Client: The surface this nanobody covers is a helix, with neighbouring strands and loops, on a bacterial MmcQ/YjbR family DNA-binding protein.

The target sequence is: MARAGRCRCRPGRVQAGCRVSARGSPPLDRALVNLSTARRLALSLPDVTEEDHHGRPSFRVRGRIFATVPDQEHLNIFIEPMDVDGVVRLDPDVFAPVMWGQEVKGVRVHLPRASSVMVRDLLTAAWRRKAPKRGR

The starting nanobody is: EVQLLESGGGLVQPGGSLRLSCAASGRTISRLYTAWFRQAPGKERELVSEILTETFTIYADSVKGRFTISRDNSKNTLYLQMNSLKPEDTAVYYCNALEKRRGGIVEYWGQGTLVTVSS

Co-folded model of the target and the binder:
């Protein structure tokens, strides 16, 4: 059984005081993400608020929406449309395009199958896209 | 500084009901993002229920239909109504609140209240 531990030794290296084992923190790609976790990731970004959007939560930076919650198991994240196909190809069971008519608006994430690292990265990218800049 | 004080835990028979309360002080509860968590012996702390917006609330699958989260802003208190209790609901229940700051969040936890469901 490859149970989680605290040793972070690099494979193939023997270091003083390091015990090489099959243990480690659970891989982030196996960590379950729920909406509560995703919400905390979004709210940790600067100037983010959570507000209602047509009966569903939305995450906004100074009023501009960068993510919405269609249901308890999914998150719509409005990254650059040109990046969406690449994200979907990483794992089509986790990511799907969000469409408005024929226009790609972002990526829908199936949270129970997503990693917290991917969700954080996507939220950060969408937030950065929508965040106002001082000189703008 | 925000302080959270849980009450209402106790011993109850299977099928019974309890209502947990979490009194907030230091900040108006309506300006906080509030939730209930629980931790059974030997298990990790898990989300029970969380209020996201006034019209959107989430529940763990194991408690849907039996538990109801609510809050009363005039009493600055968060509630968890627990009905049809089962032995597997035995846990320490924690109130949780997030306060949004300019650059992030500050998280607050209560000390917990024990709920025991047994024959």
């Amino acid at each position: 059984m490859a149970r989680a531990g605290r040793c972070r030794c690099r494979p193939g290296r023997v270091q003083a005081g390091c015990r090489v084992s099959a243990r480690g923190s659970p891989p982030l790609d196996r960590a379950l993400v729920n909406l509560s976790t995703a919400r905390r990731l979004a709210l940790s970004l600067p100037d983010v608020t959570e507000e209602d959007h047509h009966g569903r939560p939305s995450f906004r930076v100074r009023g501009r929406i960068f993510a919405t919650v269609p249901d308890q198991e999914h998150l719509n994240i409005f990254i650059e449309p040109m990046d969406v196909d690449g994200v979907v190809r990483l794992d089509p069971d986790v990511f799907a395009p969000v469409m408005w008519g024929q226009e790609v608006k972002g990526v829908r994430v199936h949270l129970p199958r997503a990693s917290s690292v991917m969700v954080r990265d996507l939220l950060t990218a969408a937030w950065r896209r929508k965040a106002p800049k001082r000189g703008r | 500084e925000v302080q959270l004080l849980e009450s209402g835990g106790g011993l109850v028979q299977p099928g019974g009901s309890l209502r947990l309360s979490c009194a907030a002080s230091g900040r108006t509860i309506s300006r906080l993002y509030t939730a209930w968590f629980r931790q059974a012996p030997g298990k990790e702390r898990e989300l029970v229920s969380e209020i996201l917006t006034e019209t959107f609330t989430i529940y763990a699958d194991s408690v849907k239909g039996r538990f109801t989260i609510s809050r009363d802003n005039s009493k600055n208190t968060l509630y968890l109504q627990m009905n049809s209790l089962k032995p597997e609901d035995t846990a320490v229940y924690y109130c949780n609140a997030l306060e949004k700051r300019r650059g992030g969040i500050v998280e607050y936890w209560g000390q917990g209240t024990l709920v025991t469901v047994s024959s």

Consultant: All structures and binding effects here are predicted by computation, not measured. Numbering runs sequentially along each chain, without an antibody scheme, and every edit is on the binder.

Client: Take Y33F/L98F. In CDR1, Y33 rests against target R39, L43 and E50, while L98 in CDR3 touches target R40.

Consultant: The pair is predicted to strengthen binding and becomes the best design so far. F33 keeps only R39, but F98 spreads across R39, R40 and L43. A broad ring probably suits the leucine and the hydrocarbon stems of the arginines, though neither edit is tested alone.

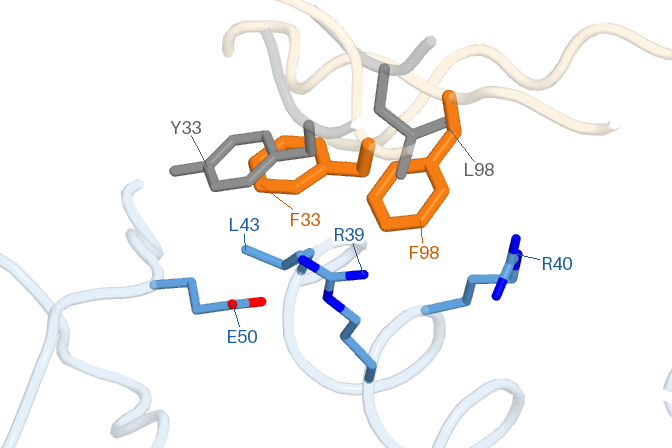
Y33F/L98F beside target R39, R40, L43 and E50, with old side chains gray, new ones orange and target residues blue. Throughout, dashed lines are the polar contacts of just the one model drawn; some don't hold up in repeat predictions, and the text doesn't count them.

Client: Building on that, what about L52H/N96L/I105V? In CDR2, L52 contacts target L35, R39 and P57. In CDR3, N96 hydrogen-bonds to target R40, and I105 lies against R40 and L43.

Consultant: Predicted binding is greatly reduced, and no reliable pose emerges. A polar ring enters a greasy site, a hydrogen-bonding amide disappears and a hydrophobic side chain shortens. Any of these could be responsible.

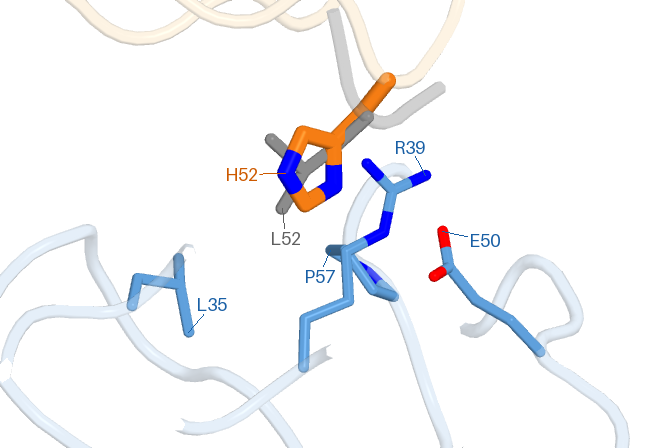
L52H overlaid on the earlier pose, near target L35, R39, E50 and P57.

Client: And F33L/N96E/F98Y? Those residues all meet target R39 or R40, and F98 also reaches L43.

Consultant: This variant is far inferior by the score, with an uncertain placement. Glutamate beside R40 sounds attractive, but any benefit fails to rescue the combination, and the individual effects cannot be separated.

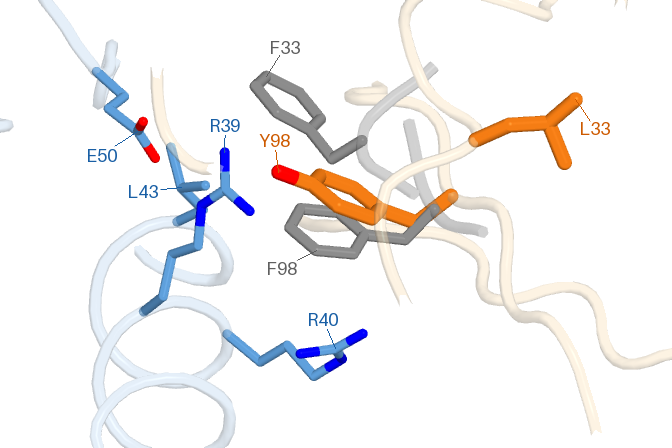
F98Y and F33L overlaid on the earlier pose, near target R39, R40, L43 and E50.

Client: How does F33L/F56E/G103R fare? F33 touches target R39, F56 in CDR2 covers target R56, P57, V69 and D71, and G103 in CDR3 grazes target S44 and P46.

Consultant: It is predicted to weaken binding. L33 still touches R39, and R103 remains at the margin. E56 forms a salt bridge with target R56 but gives up the ring's broad packing, plausibly a poor trade, although the other edits may contribute.

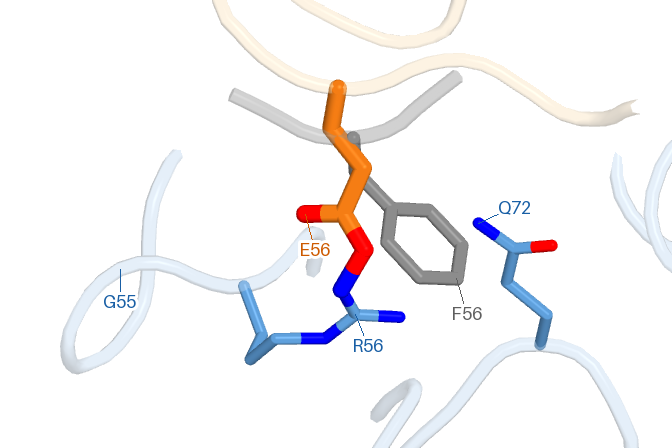
F56E near target G55, R56 and Q72, with the old binder overlaid on the new pose.

Client: What does K100M do? This CDR3 lysine hydrogen-bonds to the backbone of target L43 and L45 and leans on V48.

Consultant: Predicted binding is sharply reduced, leaving no trustworthy pose. Methionine offers a similarly long chain but cannot donate hydrogen bonds. The lysine's charged tip probably anchors the loop to carbonyls at the end of the target helix.

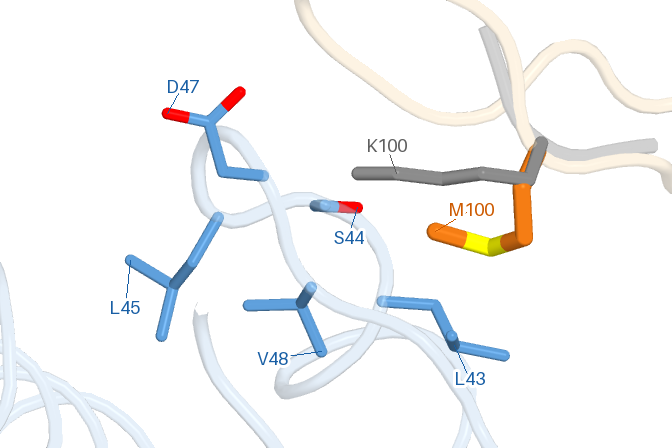
K100M overlaid on the earlier pose, near target L43, S44, L45, D47 and V48.

Client: Consider F33G/I58S/F98H. The rings meet the target helix around R39, and I58 in CDR2 contacts target L35 and Q72.

Consultant: By the score it is much inferior, and its position on the target is unresolved. All three edits remove hydrophobic surface, which may leave too little packing to hold the binder.

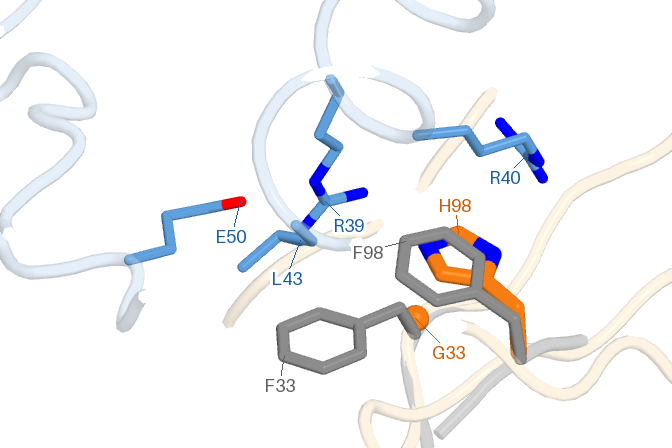
F98H and F33G overlaid on the earlier pose, near target R39, R40, L43 and E50.

Client: What about I105N alone, where isoleucine lies against target R40 and L43?

Consultant: It is predicted to weaken binding greatly, with no dependable pose. Asparagine is similar in size but polar, so this spot likely needs a hydrophobic cover for L43 and the stem of R40.

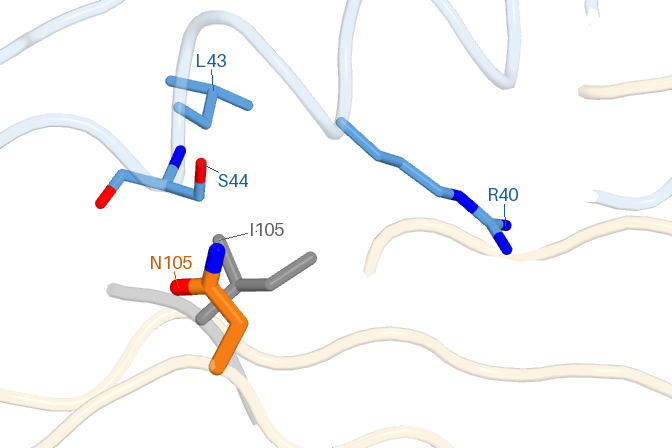
I105N near target R40, L43 and S44.

Client: And N96M/I105V? Both original residues meet target R40, N96 through a hydrogen bond, and I105 also touches L43.

Consultant: Again predicted binding is greatly reduced and the pose is uncertain. Both edits are hydrophobic, so greasiness alone seems insufficient around R40. The missing amide, the shorter reach of valine, or both could matter.

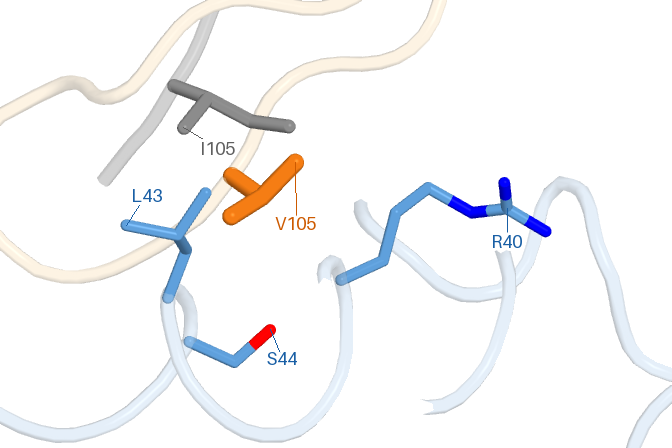
I105V near target R40, L43 and S44.

Client: What happens with F33W, at the ring touching target R39?

Consultant: The variant is far inferior by the score and finds no convincing pose. Tryptophan's double ring may be too bulky for a site that accommodates phenylalanine or tyrosine.

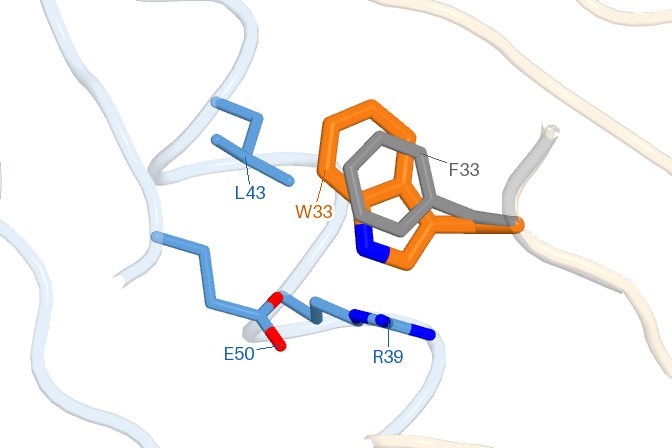
F33W overlaid on the earlier pose, near target R39, L43 and E50.

Client: And F33D, at that same contact with target R39?

Consultant: Predicted binding is reduced. D33 makes a salt bridge with R39 but sits near the like charge of target E50. R39 also loses its hydrogen bonds to the backbone of binder I51 and L52, and its packing with F98. The new charge pair apparently costs more than it supplies.

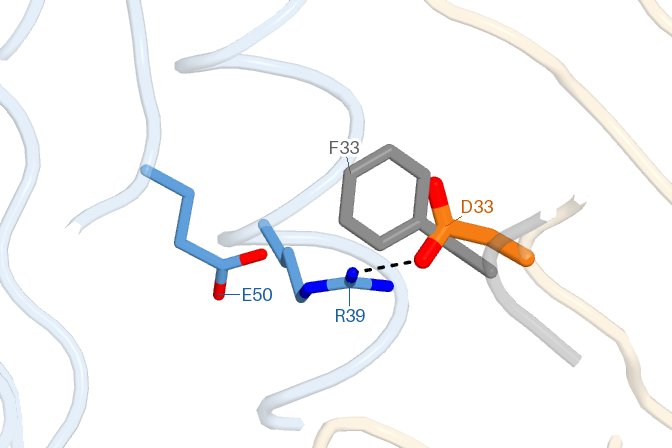
F33D near target R39 and E50.

Client: How about G103D, where glycine only brushes target S44 and P46?

Consultant: This edit is superior by the score and joins Y33F/L98F in the best design so far. The pose shifts, D103 settles against P46, and binder R102 gains a salt bridge with target D47. The benefit may come from repositioning the loop, since the aspartate makes no salt bridge with the target itself.

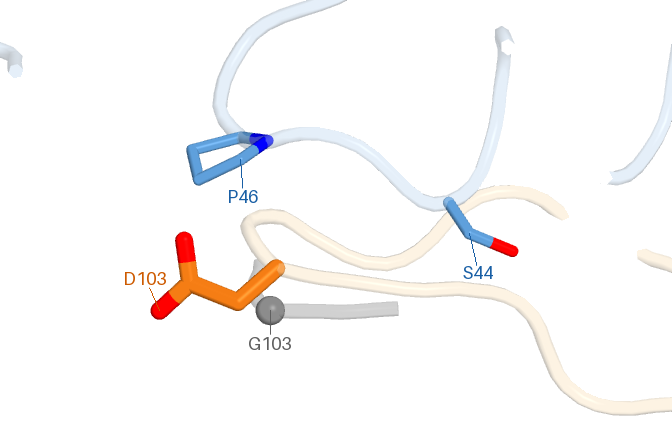
G103D near target S44 and P46, with the old binder overlaid on the new pose.

Client: From there, what of F33Y/F98A? F33 touches target R39, and F98 spans R39, R40 and L43.

Consultant: The pair is predicted to weaken binding severely, and no pose is credible. Tyrosine is compatible with the starting interface, so suspicion falls on alanine leaving a gap over the helix, though that edit is not isolated.

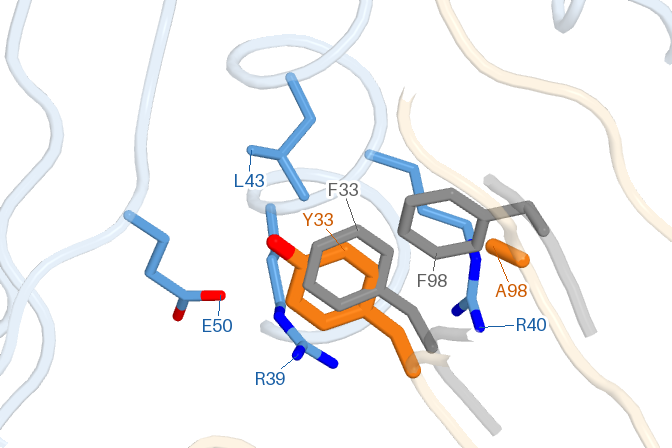
F33Y/F98A near target R39, R40, L43 and E50.

Client: What about Y59D/G104A? The backbone of Y59 in CDR2 hydrogen-bonds to target Q72, and G104 in CDR3 skims target L43 and S44.

Consultant: Predicted binding is essentially unchanged, so neither edit is kept. D59 retains the backbone bond, which needs no particular side chain, and A104 stays peripheral. Target S36 merely trades contact with binder L47 for I58.

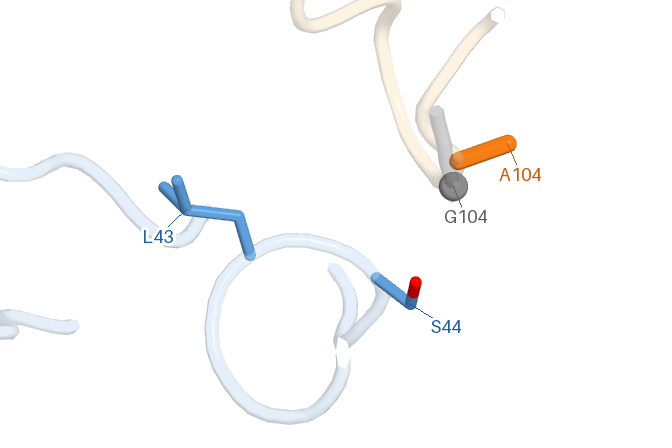
G104A near target L43 and S44.

Client: Take T28P/L52F/Y108W. Neither T28 in CDR1 nor Y108 in CDR3 touches the target steadily. L52 contacts target L35, R39 and P57, with a backbone hydrogen bond to R39.

Consultant: Predicted binding is greatly improved, and all three edits enter the best design so far. F52 keeps those packing partners without the backbone bond. The pose shifts, bringing F33 onto target L43 and E50, while D103 leaves P46 and nears the like-charged target D47. Better filling by F52 is a plausible cause, but P28 and W108, still without steady contacts, could help by shaping the binder.

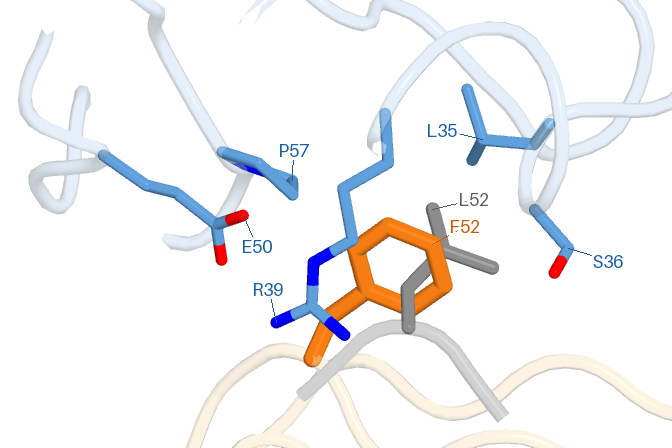
L52F near target L35, S36, R39, E50 and P57.

Client: With D103 now close to target D47, what does D103S do?

Consultant: It is about level by the score, so D103 stays. Serine removes the like-charge pairing and touches P46, and G104 gains a backbone hydrogen bond with target S44, while F33 loses target E50. These changes may offset one another, and a negative charge at 103 appears unnecessary.

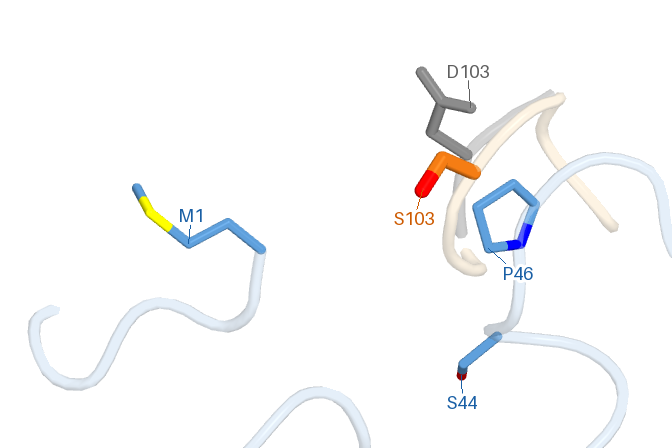
D103S near target S44 and P46, with the old binder overlaid on the new pose.

Client: And I58E/K100R? I58 contacts target L35 and Q72. K100 bonds to the backbone of target L43 and L45 and lies against L43 and V48.

Consultant: Together they are predicted to weaken binding. E58 touches target N34 and L35 and hydrogen-bonds to the backbone of L35 and S36. R100 bonds to the backbone of V48 instead of the lysine's partners, and binder R102 loses its salt bridge with target D47. Arginine may displace the loop's anchor, although E58 could share the blame.

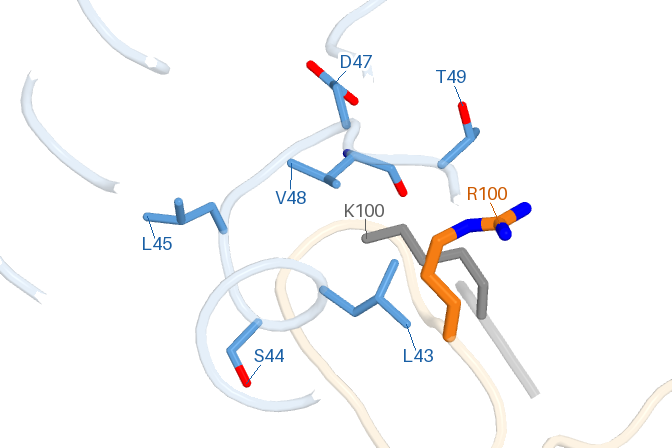
K100R near target L43, L45, D47, V48 and T49.

Client: What about I58V/Y59F/G104S? I58 touches target L35 and Q72, the Y59 backbone bonds to Q72, and G104 grazes target L43 and S44.

Consultant: Predicted binding stays about the same, and the edits are not retained. V58 loses L35 but keeps Q72, F59 preserves the backbone bond, S104 remains marginal, and D103 regains target P46. These edges seem tolerant of modest changes.

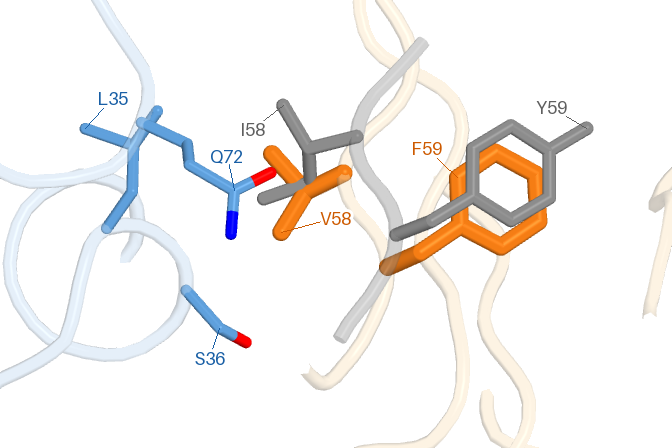
I58V and Y59F near target L35, S36 and Q72.

Client: Which design is best overall?

Consultant: The one carrying T28P/Y33F/L52F/L98F/G103D/Y108W. It is far superior to the start by the score, and its modelled interface is confident.

Its sequence is: EVQLLESGGGLVQPGGSLRLSCAASGRPISRLFTAWFRQAPGKERELVSEIFTETFTIYADSVKGRFTISRDNSKNTLYLQMNSLKPEDTAVYYCNAFEKRRDGIVEWWGQGTLVTVSS

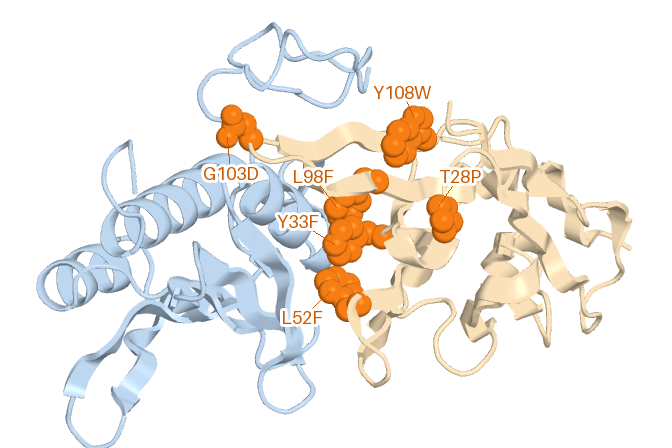
The final complex, with the target pale blue, the binder pale orange and side chains that differ from the start as orange spheres.

Client: So what does this target want from a binder?

Consultant: The predictions favor hydrophobic cover over target R39, R40 and L43, supplied by phenylalanines at binder 33 and 98 and isoleucine at 105. They also favor designs with phenylalanines at 52 and 56, covering the patch around target L35 and P57, though evidence for those rings comes from combined edits.

Specific polar contacts complete the interface. Binder K100 holds the target backbone at L43 and L45, binder N96, E50 and E107 engage the helix arginines, and R102 pairs with target D47. Binder positions 59 and 104 allow some variety, and aspartate or serine serves at 103.

The predictions argue against tryptophan or aspartate at 33, asparagine at 105 and methionine at 100. Less directly, they discourage shrinking F98, replacing N96, or giving up an aromatic ring's packing for a single salt bridge.